The starting design is a 65-residue minibinder modelled against the tellurite resistance protein TerB from Alphaproteobacteria.

Target: MSVTAQDALIHLMIIAASADMHVTETEIGRIDGLVSRLPVFEGYDRSRLTSVANGAVDLVNANGLEGALEQLLRSIPERLHDTAYALAVEVTAVDLLLEQEELRFLELLRDHLDLDRLVTAAIERAARARLRRVQ

Starting design: MSKKEKKLKKAKKLAKKNIKEIEEQAEKASKKDGDSESLLALYNAAKALLKAFYAEKIKEIEEED

Backbone model:
Amino acid sequence: MSVTAQDALIHLMIIAASADMHVTETEIGRIDGLVSRLPVFEGYDRSRLTSVANGAVDLVNANGLEGALEQLLRSIPERLHDTAYALAVEVTAVDLLLEQEELRFLELLRDHLDLDRLVTAAIERAARARLRRVQ
Amino acid sequence: MSKKEKKLKKAKKLAKKNIKEIEEQAEKASKKDGDSESLLALYNAAKALLKAFYAEKIKEIEEED
């Protein structure tokens, strides 16, 4: 079955949230919220979420992490590659971003995306600016 | 205990802890009103991915030499 760009972006977010082997309620809630409100998901049939989430699992089981990433990126048009990176950063563990640690998954994703380094750095910096705690 | 055995024990303990934690969050989500079905789907996928990632990590440790 062909995978839509919307499905592929959801695959990417679920994988990104899970790749550091610890998943939080915050990360899951962020995926759910992004699918609900972002323009890239306008018109998305949310009843598909169970099957699409299972598809992400199947992709990783069949291909491993890097192979799954290669497969899902074939379904994401180049014009949405910066969107894909921004979504992956959004769902990545907040504590790691605030500690300025480089997540292995984001490095892997950058290696597979054809994005200017300035673009990816700006996306990461914007995420850090939004996610700070006052204390 | 060998270095390998210590690594396996640590990885298995961490897997049990993190998988149990997500299972608890999934159960909690299933009891909430609203969009509990979409949250549950996401939690179940994340749990399955954690199991796959930990299984791969454990296999890698077992095959070290």

The binder's second helix lies along a largely hydrophobic target surface, while its first helix reaches the target's loop at Met21, His22 and Val23. Every structure and effect here comes from structure prediction, with no binding measured. Each trial mutates the reference, meaning the best design so far. Residues belong to the binder unless marked as the target's.

## Trial 1

Is combining L39I, L42I, L50N and K57A predicted to render the binder less effective at binding the target? Leu39 touches target Asp32; Leu42, target Ile14, Ile28, Ile31 and Asp32. Leu50 and Lys57 meet target Met21, with Leu50 also reaching target Val23.

Prediction: Yes, far less effective. No reliable binding arrangement emerges. Branching at position 42 and polarity at 50 may spoil hydrophobic packing.

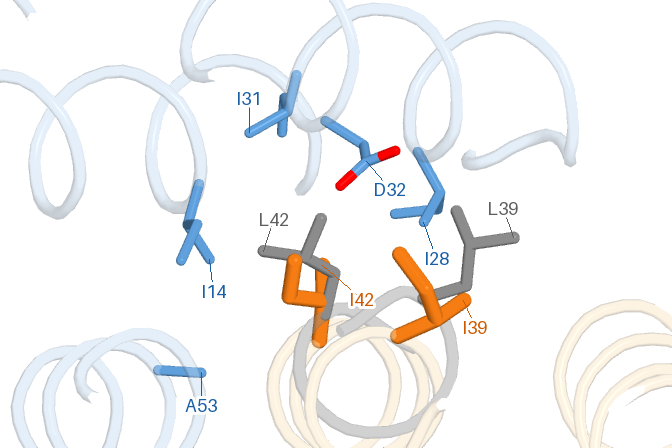
L42I and L39I near target Ile14, Ile28, Ile31 and Asp32, with old side chains gray, new ones orange and target residues blue. Here and below, any dashes link polar atoms that lie close in one sampled model; the description keeps to bonds found in a majority of the models.

## Trial 2

Predict the outcome of L42K, A46Y and L49M on complex formation. Leu42 sits among target isoleucines, Ala46 touches target Val23, and Leu49 contacts target Ile14, Ile15, Ser18, Val57 and Val60.

Prediction: Complex formation is strongly disfavoured, and the binder's placement becomes uncertain. Lysine probably buries a charge, and tyrosine may overfill alanine's space.

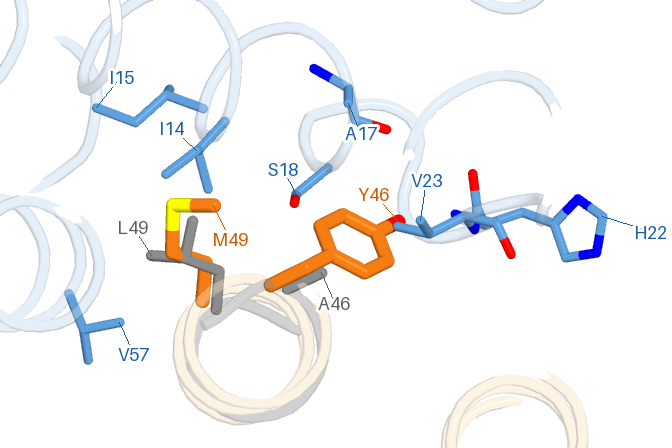
L49M and A46Y, overlaid on the reference pose, near target Ile14, Ser18 and Val23.

## Trial 3

Would the Y43Q, A45R, L50Y, F53N variant be predicted to bind better or worse than the reference? Tyr43 touches target Ile28; Ala45, target Ala53; Leu50, target Met21 and Val23. Phe53 contacts target Ser18, Ala19, Met21, Val60 and Leu65.

Prediction: Much worse, with no dependable docking. Losing phenylalanine's broad face and forcing arginine into a close helix contact are plausible causes.

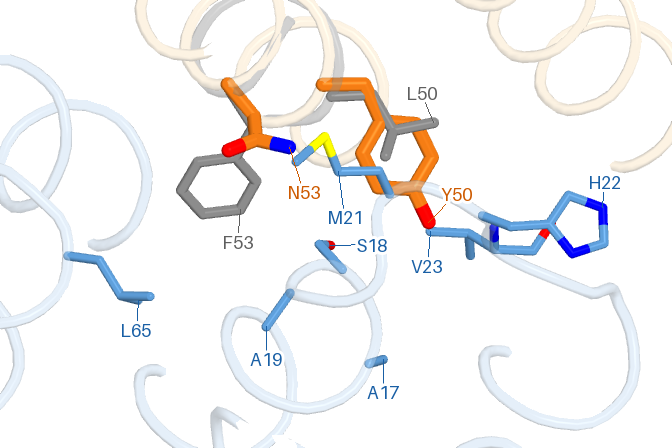
F53N and L50Y, overlaid on the reference pose, near target Ala19, Met21 and Val23.

## Trial 4

Is the L42R, A46F, A48L, L49R variant modelled as a weaker or stronger partner? Both leucines occupy hydrophobic target patches, while Ala46 touches target Val23 and Ala48 target Val57.

Prediction: Far weaker, it appears. The model cannot place it convincingly, perhaps because both arginines face greasy surfaces that cannot offset their charge.

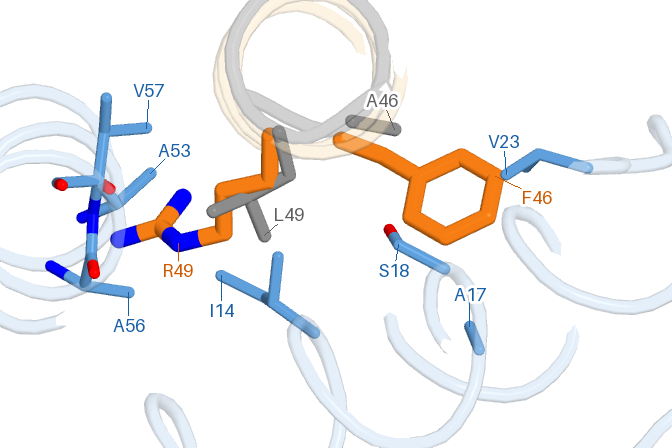
L49R and A46F, overlaid on the reference pose, near target Ile14, Val23 and Val57.

## Trial 5

Are E21Q, A46K, L49D and L50V expected to render the binder less effective? Glu21 hydrogen-bonds to target His22, Ala46 and Leu50 share target Val23, and Leu49 lies between target Ile14 and Val57.

Prediction: Yes, much less effective. The docking is unresolved. Burying lysine and aspartate would strip away their water, a likely penalty.

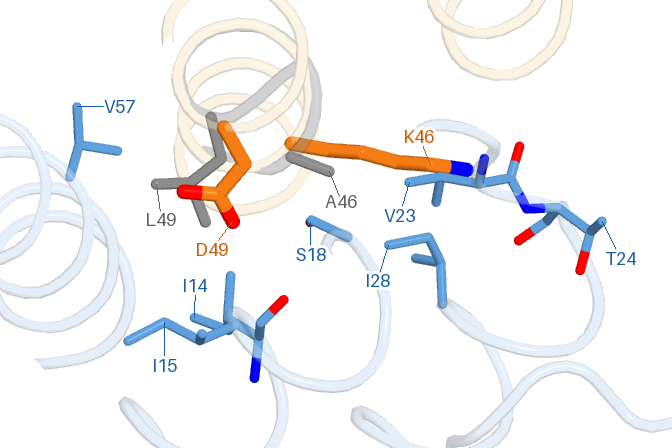
L49D and A46K, overlaid on the reference pose, near target Ile14, Ile15 and Val23.

## Trial 6

Predict the outcome of K32N, L39E and A46T on complex formation. Lys32 forms a salt bridge with target Glu25, Leu39 touches target Asp32, and Ala46 meets target Val23.

Prediction: Complex formation is disfavoured. Thr46 reaches target Val23 and Ile28, but the salt bridge and Glu21's hydrogen bond disappear. Glu39 sits near target Asp32, suggesting charge repulsion.

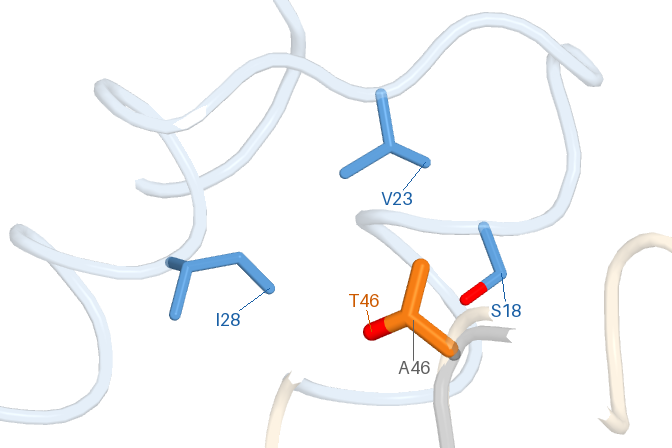
A46T near target Ser18, Val23 and Ile28.

## Trial 7

Would the L39I, Y43E, A45L variant be expected to bind better or worse? The original residues touch target Asp32, Ile28 and Ala53, respectively.

Prediction: Far worse, without a trustworthy pose. Leucine may wedge the helices apart, while glutamate offers target Ile28 little hydrophobic cover.

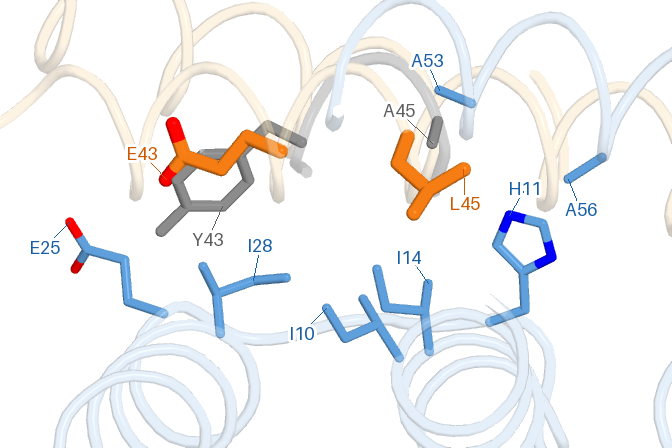
A45L and Y43E near target Ile14, Ile28 and Ala53.

## Trial 8

Is the K28A, A41N, L49G variant predicted to be a weaker or stronger partner? Lys28 has no steady contact, Ala41 touches target Thr50, and Leu49 fills the patch around target Ile14 and Val57.

Prediction: Weaker, it appears. Ala28 stays unengaged, and Gly49 only grazes target Ile14 and Ser18. Asn41, Leu42 and Ala45 now meet target Leu49, while Ala46 and Ala48 lose their former partners. Removing leucine probably leaves a hollow and lets the helix shift.

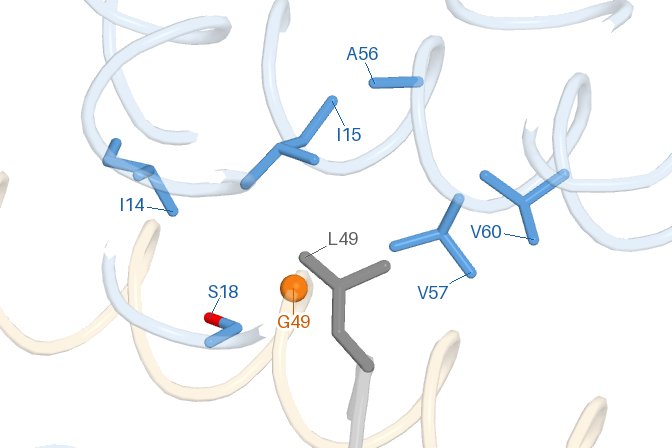
L49G near target Ile14, Ser18 and Val57.

## Trial 9

Are K28V, L39F, L49F and A52T predicted to render the binder less effective? Lys28 lacks a steady partner, Leu39 touches target Asp32, Leu49 fills its hydrophobic patch, and Ala52 grazes target Asn61.

Prediction: Yes, far less effective, with no convincing placement. Phenylalanine keeps position 49 hydrophobic, but its rigid ring may fit poorly.

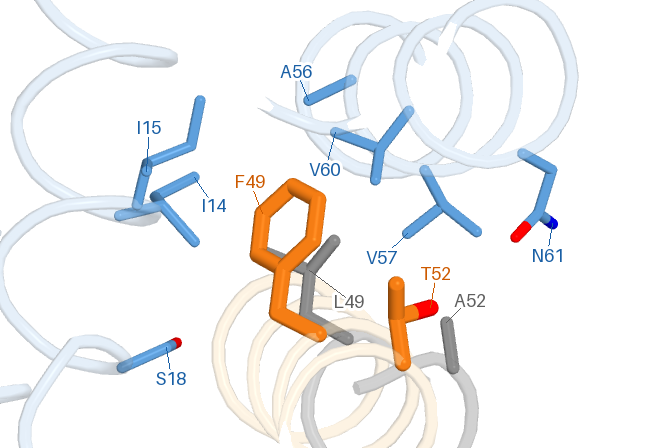
L49F and A52T near target Ile14, Val60 and Asn61.

## Trial 10

Predict the outcome of Q25N, L39K and Y54F on complex formation. Gln25 and Tyr54 hydrogen-bond to the backbones of target Glu25 and Met21, respectively; Leu39 touches target Asp32.

Prediction: Complex formation is favoured, and all three mutations enter the reference. Asn25 and Phe54 keep their partners but lose the hydrogen bonds. Lys39 lies against target Ile28 and Asp32. Its positive charge may suit the aspartate, although no salt bridge is seen and its contribution is not isolated.

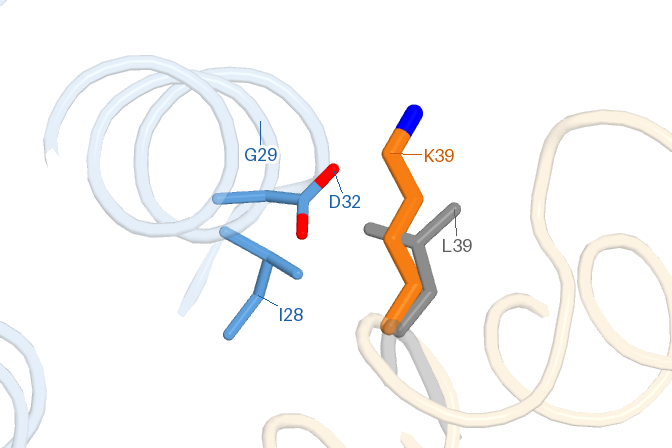
L39K near target Ile28, Gly29 and Asp32.

## Trial 11

Would the I22W, K39Y, A46H variant be predicted to bind better or worse? Ile22 and Ala46 touch target Val23; Lys39 contacts target Ile28 and Asp32.

Prediction: Much worse. No well-defined complex emerges. Two new rings may crowd target Val23, and tyrosine removes a potentially useful charge.

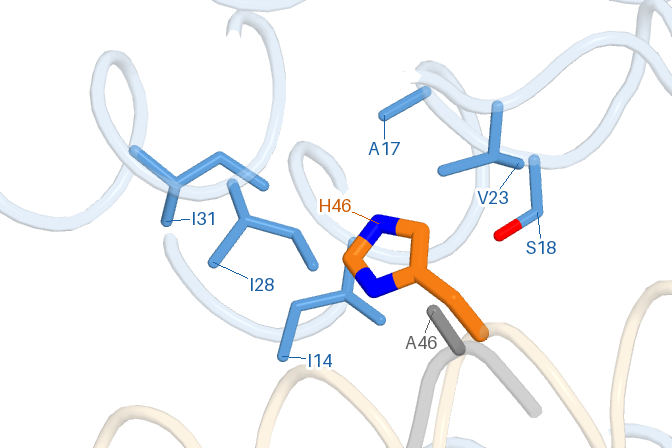
A46H near target Ser18, Val23 and Ile28.

## Trial 12

Is the E21D, A41M, L49H, F54Y variant modelled as a weaker or stronger partner? Glu21 hydrogen-bonds to target His22, Ala41 touches target Leu49 and Thr50, Leu49 fills its hydrophobic patch, and Phe54 meets target Met21.

Prediction: Far weaker, it appears. Tyr54 regains its backbone hydrogen bond, but Asp21 only brushes target His22 and Met41 loses target Thr50. His49 retains just target Ile14 and Ile15, suggesting that a polar ring fills this patch poorly.

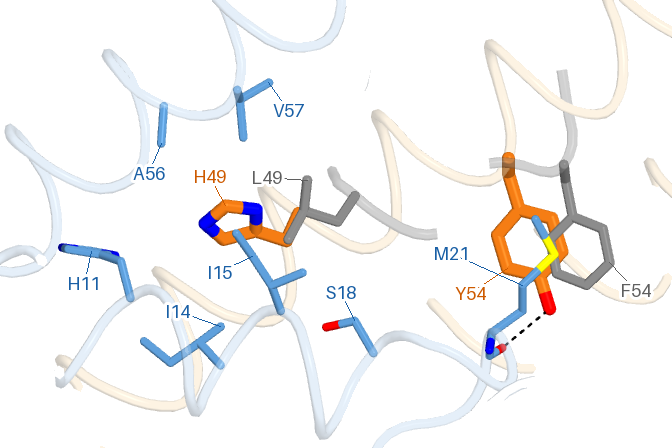
L49H and F54Y near target Ile14, Ile15 and Met21.

## Trial 13

Are I22M, Y43A and L50H expected to render the binder less effective? Ile22 touches target Val23; Tyr43, target Ile28; Leu50, target Ser18, Met21 and Val23.

Prediction: Yes, much less effective, and the pose is unsettled. Alanine probably uncovers target Ile28, while histidine brings polarity to the loop's hydrophobic face.

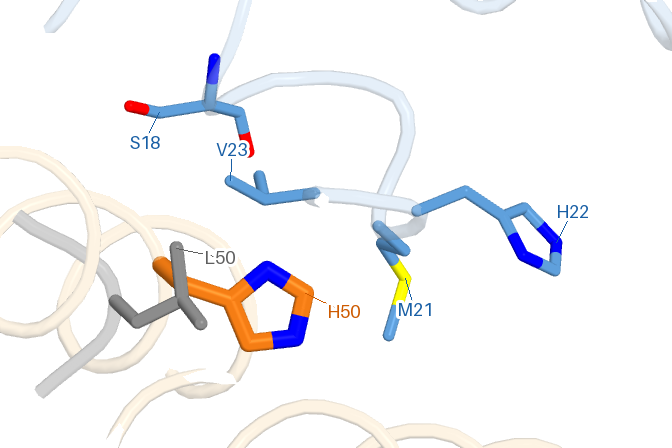
L50H near target Ser18, Met21 and Val23.

## Trial 14

Predict the outcome of E21I, K28L, L42N and F53L on complex formation. Glu21 hydrogen-bonds to target His22, and Lys28 now forms a salt bridge with target Glu25. Leu42 and Phe53 occupy broad hydrophobic patches.

Prediction: Complex formation is strongly disfavoured, with no reliable docking. The new side chains cannot make either polar link, and both patches are probably underfilled.

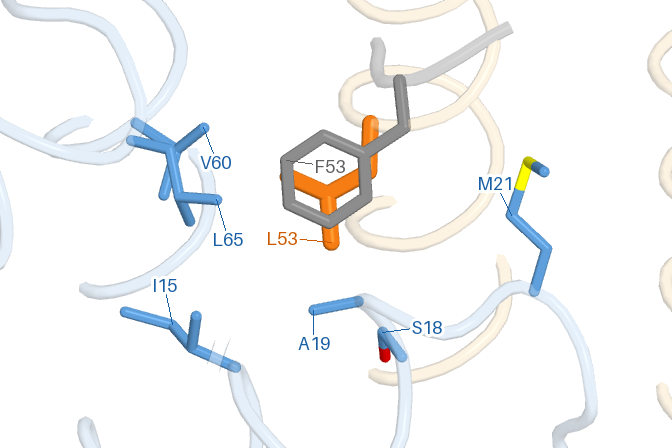
F53L near target Ala19, Met21, Val60 and Leu65.

## Trial 15

Would the I22V, A48G, A52K, K59E variant be expected to bind better or worse? Ile22 touches target Val23, Ala48 meets target Val57, Ala52 grazes target Asn61, and Lys59 has no steady partner.

Prediction: Better, and all four mutations are carried forward. Val22 and Gly48 only skim their partners, and Glu59 stays unengaged. Lys52 rests against target Val60 and Asn61. Its long chain may add enough packing to outweigh the losses, though it is not tested alone.

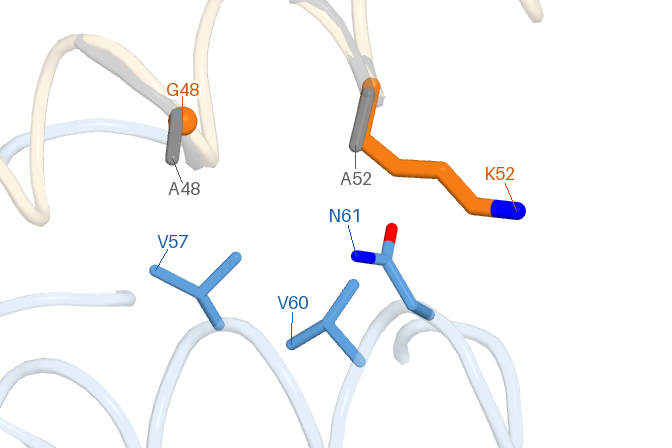
A52K and A48G near target Val57, Val60 and Asn61.

## Trial 16

Is the E21W, K32Y, A41I, Y43I variant predicted to be a weaker or stronger partner? Glu21 hydrogen-bonds to target His22, and Lys32 now lacks a steady contact. Ala41 touches target Leu49 and Thr50; Tyr43, target Ile28.

Prediction: Far weaker, it appears, with its position uncertain. Tryptophan may forfeit the hydrogen bond, and isoleucine may crowd position 41.

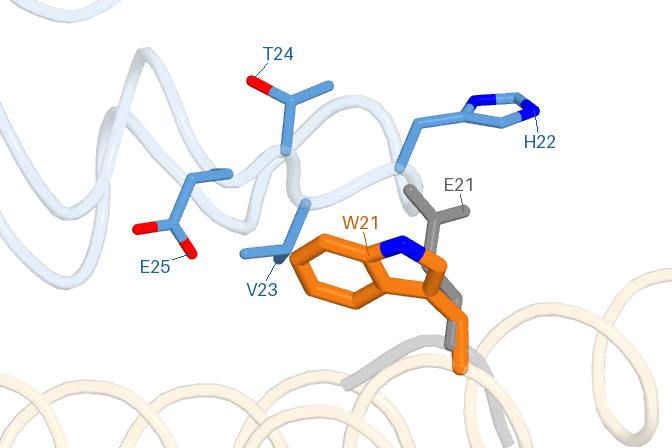
E21W near target His22, Val23 and Glu25.

## What the predictions favour

The best design comes from trial 15, carrying I22V, Q25N, L39K, A48G, A52K, Y54F and K59E. It is predicted to bind better than the start, with a confidently modelled interface.

Final design: MSKKEKKLKKAKKLAKKNIKEVEENAEKASKKDGDSESKLALYNAAKGLLKKFFAEKIEEIEEED

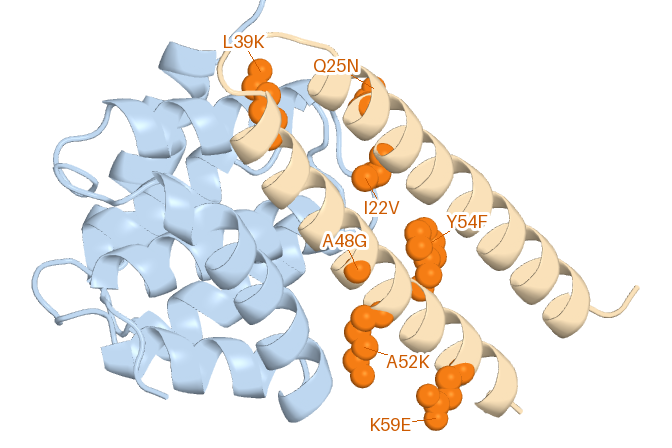
The final complex, with the target pale blue, the binder pale orange and mutated side chains as orange spheres.

Because mutations come in groups, each positional preference is an inference. The predictions favour a hydrophobic core on the second helix: Leu42 among target Ile14, Ile28 and Ile31; Leu49 between target Ile14, Ile15, Val57 and Val60; Leu50 against target Met21 and Val23; and Phe53 reaching target Ala19 and Leu65. Tyr43 covers target Ile28, while small residues at 41, 45, 46 and 48 seem to let the helix sit close.

At the rim, they favour lysine at 39 near target Asp32, lysine at 52 beside target Val60 and Asn61, and glutamate at 21 for target His22. Ser38 hydrogen-bonds to target Asp32 and Arg46 but is never varied, and position 54 can do without its hydroxyl. They disfavour charge or polarity in the core, reshaping its leucines even with other hydrophobic residues, bulk at the small positions, and negative charge at 39.